# Shaping an antibody Fv against an Icd-like protein

The target is a host cell division inhibitor Icd-like protein from Gammaproteobacteria, or possibly one domain of it. Its binding site spans several strands, a neighbouring helix and an acidic tail.

Target sequence: MREQPPTRHRPTLYLVYATPLADGRTVKDTVAARDEDEAYQKARELYPRDRFAVTVYLQSADDD

Starting Fv: VH: QVQLKESGPGLVAPSQSLSITCTVSGFSLTRSDVSWIRQPPGKGLEWLGVIFRQGEAVYNSAFLSRLSISKDNSKSQVFLKMNSLQTDDTAIYYCVRIKNIRLDVWGAGTTVTVSS VL: DVLMTQTPLSLPVSLGDQASISCRSSQSLVFKPGLNMLEWYLQKPGQSPQLLIYKASNRYSGVPDRFSGSGSGTDFTLKINRVEAEDLGLYYCFQPFTQPRTFGGGTKLEIK

Structure prediction before any mutation:
């Protein structure tokens, strides 16, 4: 049988670290995304480049 | 093979500016952040700042007025510039790859001595 | 800024001893329940630092299982079971939780 595991990329939670460029503490958030590129895109909708630096982090990827 | 190599001036006179180039290989600066960290002789590690993969930089507040971090993605180079050097800026300077928030690959460091 | 305080500053041991290093942060490092953003680094003599532990308790790839990290919130511990000569050097805790990122002051593990 050609049964495969679930083939779609389930959205997973990415941790978002958004640091104000001016003054302020790092904001911590999450976004649901299928991959890192989408996570950055969604993070940038919330935290624009003219005001924030952004890093995203898939929690499960830290094992590798 | 992921590598980072720092290249700096060695000896710098007080009040002058420091420029260090970090050349990276085995990864792309468009997909990783890079941090600068220094270690004065016989002392602990001091975080200087980070350049994010998307180009923004954030600095340790103690250095904010005299530190600049930039990069050229196409040349695989990250740059550190620090003005108004004093003797207590003598240190080994490291560039460090950030992957998944962690400081996972460090350069060998370049020693900068500030001396008249 | 988050202040990271390590104790002791110097830890003399005999080979085979258990070693324990404490790190205390001035703010909680909890991103969400169960996720503590605290790391440990070792700098062996003459070398660049290397990652040992991330997320307070996860060993990085290639790190021997005699190293273990524990703690949560503001209080963290690195333990080394049966210290070996290659474990000697400077140990640093580090918070990647908020900017500016900060190191602890370091603990020198050395033979007594």
């Amino acid at each position: 049988m050609r049964e495969q595991p679930p083939t779609r990329h389930r959205p997973t939670l990415y941790l978002v670290y958004a640091t104000p460029l001016a003054d302020g503490r790092t904001v911590k958030d999450t976004v649901a995304a299928r991959d890192e590129d989408e996570a950055y895109q969604k993070a940038r909708e919330l935290y624009p480049r003219d005001r924030f630096a952004v890093t995203v982090y898939l929690q499960s990827a830290d094992d590798d | 093979q992921v590598q980072l190599k720092e290249s700096g001036p060695g000896l710098v006179a007080p009040s002058q500016s420091l420029s260090i180039t970090c050349t990276v290989s085995g990864f792309s600066l468009t997909r990783s952040d890079v941090s600068w960290i220094r270690q004065p002789p016989g002392k602990g590690l001091e975080w200087l700042g980070v350049i994010f993969r998307q180009g923004e930089a954030v600095y340790n507040s103690a250095f904010l007025s005299r530190l600049s971090i930039s990069k050229d993605n196409s040349k695989s180079q990250v740059f550190l510039k620090m003005n108004s050097l004093q003797t207590d800026d003598t240190a080994i300077y490291y560039c460090v790859r950030i992957k998944n928030i962690r400081l996972d690959v460090w350069g060998a460091g370049t020693t900068v001595t500030v001396s008249s | 800024d988050v202040l990271m305080t390590q104790t002791p500053l110097s830890l003399p041991v005999s080979l085979g001893d258990q070693a324990s290093i404490s790190c205390r942060s001035s703010q909680s490092l909890v991103f969400k329940p169960g996720l503590n953003m605290l790391e440990w680094y070792l700098q062996k003599p003459g070398q660049s630092p290397q990652l040992l532990i991330y997320k307070a308790s996860n060993r990085y790839s290639g790190v021997p299982d005699r190293f273990s990290g524990s703690g949560s919130g503001t209080d963290f511990t690195l333990k080394i079971n049966r210290v070996e000569a290659e474990d000697l050097g400077l140990y640093y805790c580090f918070q990647p939780f908020t900017q500016p990122r900060t190191f602890g002051g370091g603990t020198k593990l050395e033979i007594k």

All structures and binding effects here are computational calls on a modelled interface, not measurements. H: and L: mark the binder's heavy and light chains, each numbered sequentially; unprefixed numbered residues are the target's. Each candidate is compared with the baseline, the best design so far.

## Across the target's strands

Problem: H:Asp33 hydrogen-bonds to Thr55, and L:Phe31 lies against Leu15, Tyr17 and Lys28. Is binding worse or better with H:Asp33 to Ser and L:Phe31 to Trp?

Solution: Far worse, in the prediction. Tryptophan keeps those contacts and bonds to Thr30, but the shorter serine only grazes Thr55, and heavy-chain contacts with the helix are lost. Either substitution could be responsible.

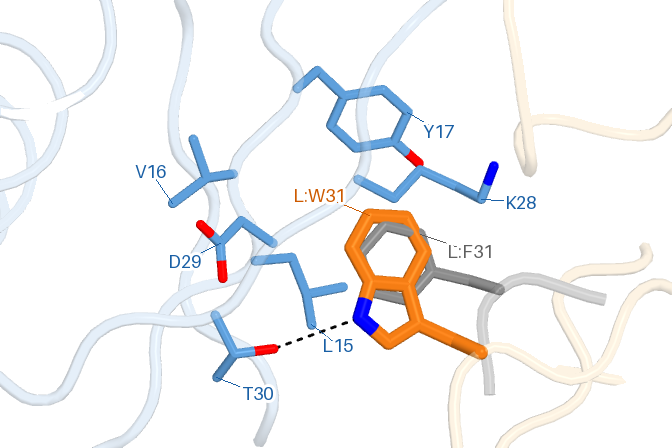
L:Phe31 to Trp near Leu15, Tyr17, Lys28 and Thr30, with the old side chain gray, the new one orange and target residues blue. Each close-up shows one of several predicted models, with close polar atoms joined by dashes; the text counts only contacts that most of the models share.

Problem: H:Phe52 covers Ala53, Val54 and Thr55, while L:Leu35 brushes Leu15 and Gln59. Do H:Phe52 to Ile and L:Leu35 to Ile undermine the baseline?

Solution: Yes, predicted binding falls sharply, and no reliable binding arrangement emerges. Isoleucine branches close to the backbone and may fit poorly at either position.

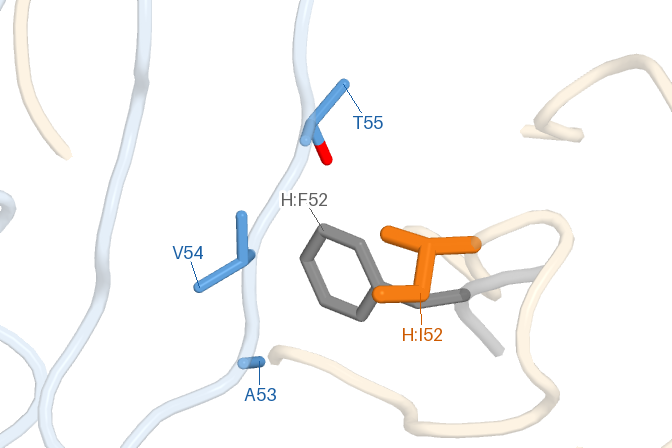
H:Phe52 to Ile beside Ala53, Val54 and Thr55.

Problem: H:Glu56 forms salt bridges with Arg44 and Arg49 and touches Leu21 and Ala53; H:Asn100 rests on Tyr57. How does binding shift, if at all, with H:Glu56 to Lys and H:Asn100 to Tyr?

Solution: Predicted binding shifts far downward, with no dependable placement. Lysine facing two arginines plausibly turns attraction into repulsion, though the tyrosine may contribute.

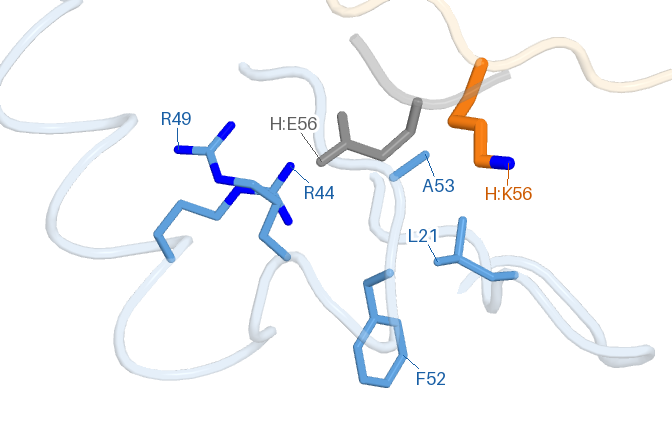
H:Glu56 to Lys near Arg44 and Arg49.

Problem: H:Asn100 contacts Tyr57, and L:Thr98 hydrogen-bonds to Thr26. Do H:Asn100 to Val and L:Thr98 to Pro affect binding?

Solution: They seem to: modelled binding weakens greatly. Valine still meets Tyr57, but proline, lacking a hydroxyl, loses the Thr26 bond. The binder repositions, giving up the bridge from H:Arg31 to Asp37. The substitutions' effects cannot be separated.

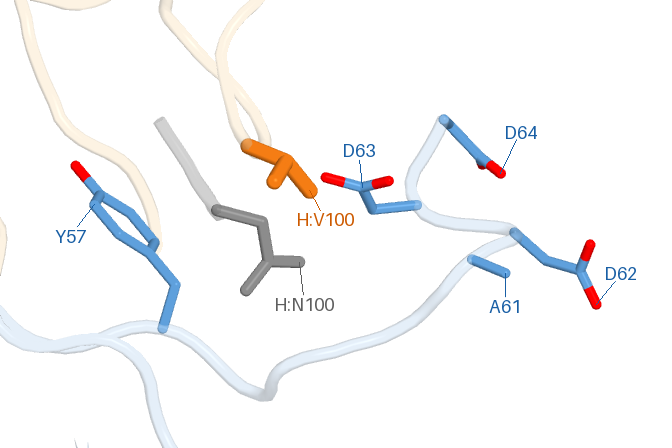
H:Asn100 to Val near Tyr57 and the target's tail.

## The heavy-chain loops, between helix and strand

Problem: H:Arg53 forms salt bridges with Glu36 and Asp37 and leans on Tyr40. What does H:Arg53 to Lys do to binding?

Solution: It enhances predicted binding and enters the baseline. Lysine touches Glu36 and hydrogen-bonds to Thr55 and the Val56 backbone, while H:Asp33 gains a bond to Tyr57. The smaller charged tip may nestle against the strand well enough to outweigh the lost bridges.

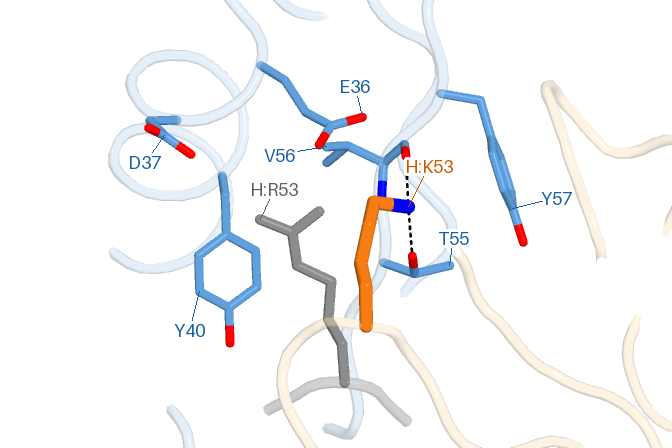
H:Arg53 to Lys among Glu36, Asp37, Thr55 and Val56.

Problem: H:Ala57 only skims Ala53. Is binding worse or better with H:Ala57 to Thr?

Solution: Neither; predicted binding is essentially unchanged, so the baseline stands. Threonine remains just as peripheral, and new contacts from H:Glu56 to Tyr40 and Arg49 bring no evident gain.

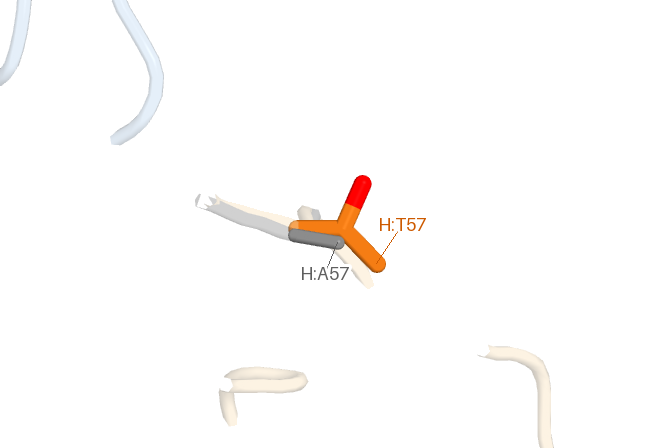
H:Ala57 to Thr, with no target residue close enough to draw.

Problem: H:Ile101 sits against Tyr57. Does H:Ile101 to Met undermine what the baseline does well?

Solution: Yes, modelled binding weakens. Methionine reaches Leu15 and Tyr17 as well as Tyr57, so the contacts do not explain the decline. A flexible chain may cost more to immobilize than a compact, branched one.

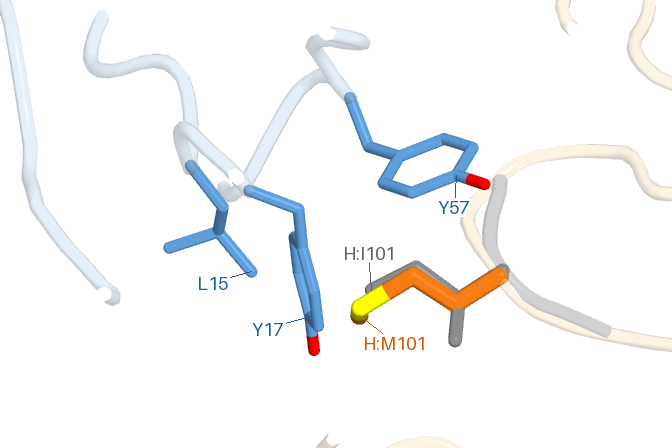
H:Ile101 to Met beside Leu15, Tyr17 and Tyr57.

Problem: H:Gln54 touches Tyr40 and bonds to Thr55; H:Glu56 engages Arg44, Ala53 and the Val54 backbone. How does binding shift with H:Gln54 to Tyr and H:Glu56 to Asp?

Solution: It shifts upward in the prediction, and both substitutions are carried forward. Tyrosine lies against Tyr40 and hydrogen-bonds to Asp37. Aspartate keeps glutamate's contacts and adds a bridge to Arg49. Both plausibly suit the helix's mix of aromatic and charged groups.

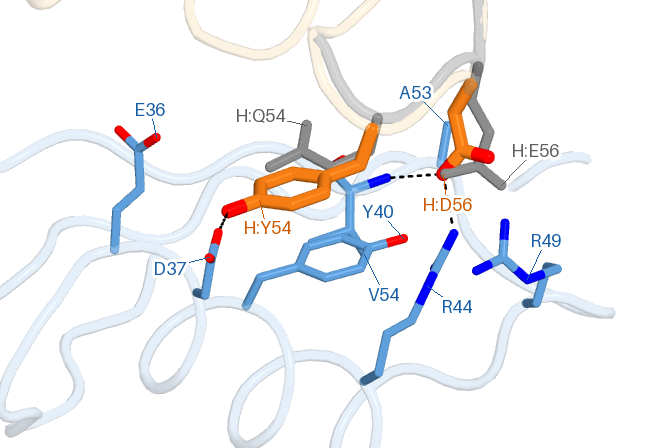
H:Gln54 to Tyr and H:Glu56 to Asp near Asp37, Tyr40, Arg44 and Arg49.

## The target's tail and the surface around Thr55

Problem: L:Gln27 makes no stable contact, while L:Lys55 forms a salt bridge with Asp62. Do L:Gln27 to Val and L:Lys55 to Asn affect binding?

Solution: They don't appear to in the model, and neither is kept. Valine grazes Arg25, and asparagine loses the bridge, suggesting that this link to the tail is dispensable.

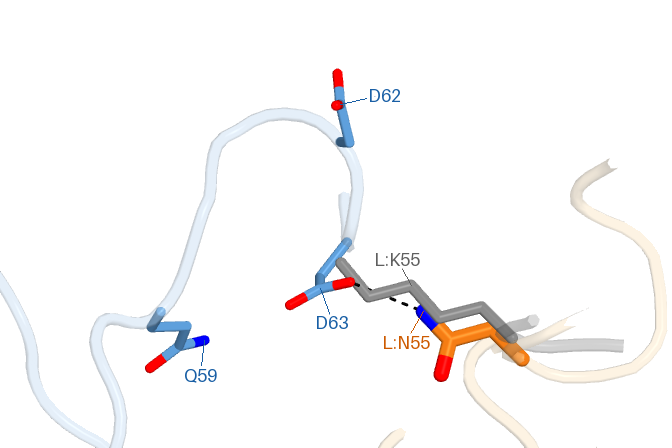
L:Lys55 to Asn near Gln59, Asp62 and Asp63.

Problem: H:Asp33 hydrogen-bonds to Thr55 and Tyr57, whereas L:Tyr60 has no lasting contact. What do H:Asp33 to Leu and L:Tyr60 to Leu do?

Solution: They severely impair predicted binding, leaving no credible complex. Leucine cannot accept aspartate's hydrogen bonds, making the heavy-chain change the likelier, though unproven, cause.

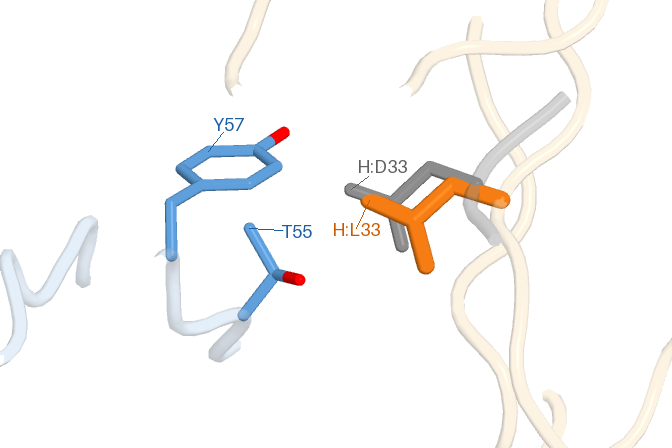
H:Asp33 to Leu beside Thr55 and Tyr57, with the variant overlaid on the earlier design's pose.

Problem: H:Phe52 covers Ala53 through Thr55, and L:Phe97 rests against Lys28. Is binding worse or better with H:Phe52 to Leu and L:Phe97 to Asp?

Solution: Neither; the prediction is about level, and the baseline stays. Leucine covers the same patch, and aspartate forms a salt bridge with Lys28. An aromatic ring seems optional at both positions, unless opposing effects cancel.

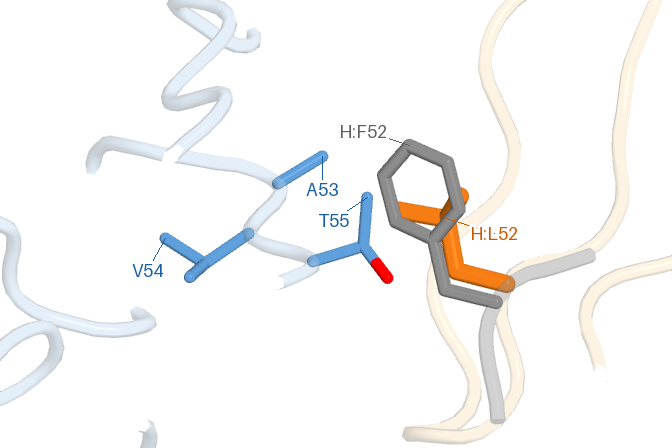
H:Phe52 to Leu against Ala53, Val54 and Thr55.

Problem: H:Asp33 holds Thr55 and Tyr57 through hydrogen bonds. Does H:Asp33 to Arg undermine the baseline?

Solution: Yes, predicted binding drops steeply, with no trustworthy arrangement. This single substitution implicates the position directly. Long, positive arginine probably cannot replace a short acceptor facing two hydroxyls, a role the serine and leucine candidates also support.

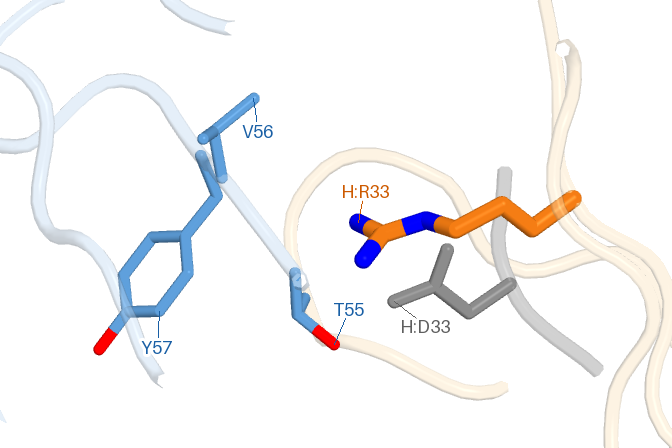
H:Asp33 to Arg near Thr55, Val56 and Tyr57.

Problem: H:Phe52 lies over Ala53 through Thr55, and L:Phe97 touches Lys28. How does binding shift with H:Phe52 to Asn and L:Phe97 to Trp?

Solution: Modelled binding shifts far downward. Asparagine bonds to Thr55 and the Val54 backbone, and tryptophan keeps Lys28 while making a backbone bond to Tyr17. However, the binder moves, and H:Asp33 loses Thr55. Lost nonpolar cover or tryptophan's bulk could be responsible.

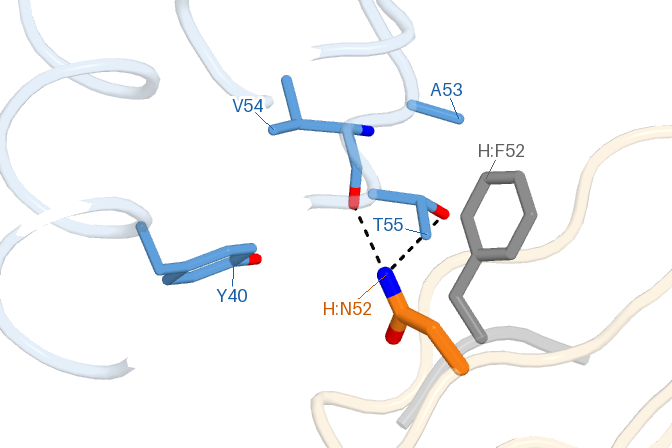
H:Phe52 to Asn near Tyr40, Ala53, Val54 and Thr55.

Problem: H:Tyr54 bonds to Asp37 and lies against Tyr40. Does H:Tyr54 to Leu affect binding?

Solution: It seems to: predicted binding weakens. Leucine keeps Tyr40 but cannot bond to Asp37, suggesting that tyrosine's hydroxyl, and perhaps its ring, contributes.

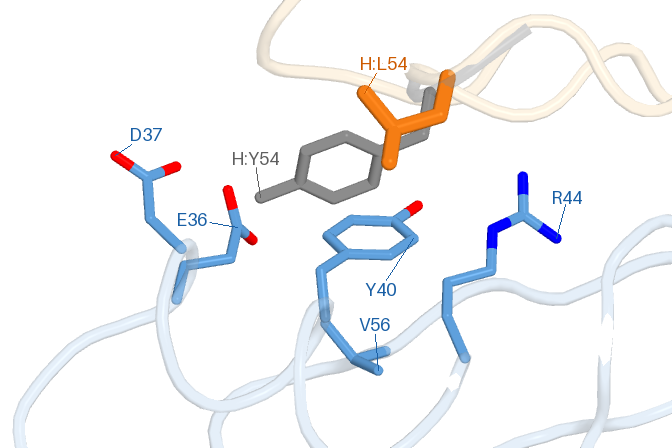
H:Tyr54 to Leu beside Asp37 and Tyr40.

## The surface around Tyr17 and Lys28

Problem: H:Ile101 contacts Tyr57, and L:Phe31 touches Leu15 and Lys28. What do H:Ile101 to Val and L:Phe31 to Asp do?

Solution: They leave predicted binding about unchanged and are not kept. Valine, branched like isoleucine, retains Tyr57. Aspartate's salt bridge with Lys28 may offset the lost nonpolar contact.

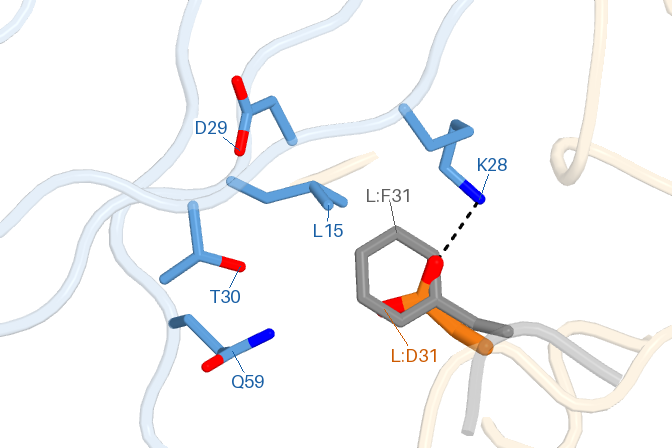
L:Phe31 to Asp near Leu15 and Lys28.

Problem: L:Val30 has no persistent target contact. Is binding worse or better with L:Val30 to Leu?

Solution: Neither, by the model, so the baseline holds. Leucine makes no persistent contact either, which probably explains the indifference.

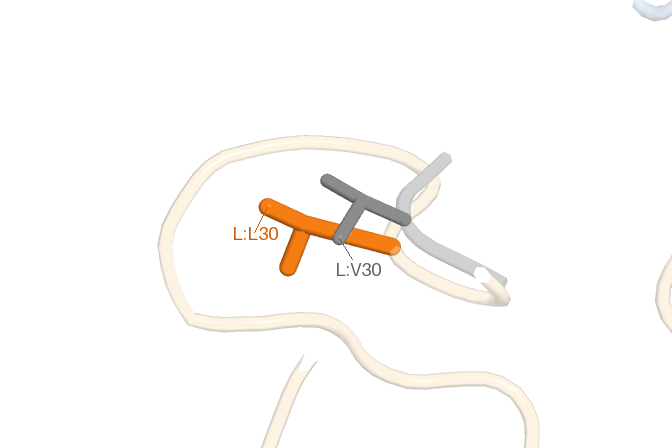
L:Val30 to Leu, with no target residue near enough to show.

Problem: L:Pro96 bonds through its backbone to Tyr17; L:Gln99 touches Thr19 and Thr26, with a backbone bond to the latter. Do L:Pro96 to Ser and L:Gln99 to Phe undermine the baseline?

Solution: No, they build on its predicted binding, and both are kept. The backbone bonds persist, phenylalanine and L:Arg101 settle against Tyr17, and L:Thr98 bonds to Lys28. Aromatic contact may help, as may a loop freed from proline's constraint; neither is tested alone.

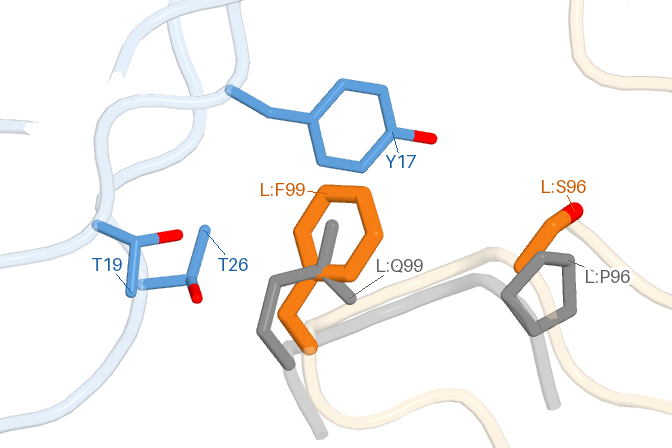
L:Pro96 to Ser and L:Gln99 to Phe near Tyr17, Thr19 and Thr26.

## The whole interface

The best design carries H:Arg53 to Lys, H:Gln54 to Tyr, H:Glu56 to Asp, L:Pro96 to Ser and L:Gln99 to Phe. Its interface is confidently modelled, and its predicted binding is far better than the starting Fv's.

Final Fv: VH: QVQLKESGPGLVAPSQSLSITCTVSGFSLTRSDVSWIRQPPGKGLEWLGVIFKYGDAVYNSAFLSRLSISKDNSKSQVFLKMNSLQTDDTAIYYCVRIKNIRLDVWGAGTTVTVSS VL: DVLMTQTPLSLPVSLGDQASISCRSSQSLVFKPGLNMLEWYLQKPGQSPQLLIYKASNRYSGVPDRFSGSGSGTDFTLKINRVEAEDLGLYYCFQSFTFPRTFGGGTKLEIK

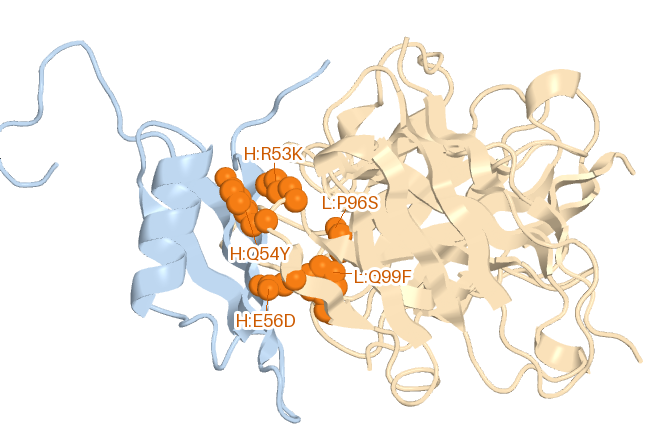
The final complex, with the target pale blue, the binder pale orange and side chains that differ from the start as orange spheres.

The predictions favor a binder that grips helix and strands together. Along the strand, they favor short, acidic H:Asp33 for Thr55 and Tyr57, phenylalanine or leucine at H:52, and compact isoleucine or valine at H:101. Toward the helix, H:Arg31 pairs with Glu36 and Asp37, H:Lys53 links Glu36 to the strand, H:Tyr54 meets Asp37 and Tyr40, and acidic H:Asp56 faces Arg44. In the light chain, they favor L:Ser96 together with L:Phe99 around Tyr17, while Lys28 appears to accept phenylalanine or aspartate at L:31 or L:97.

The clearest substitutions to avoid are arginine at H:33, methionine at H:101 and leucine at H:54. Serine or leucine at H:33, isoleucine or asparagine at H:52, lysine at H:56, replacements of H:Asn100, proline at L:98 and tryptophan near Lys28 also warrant caution, though their poor predictions all come from paired changes.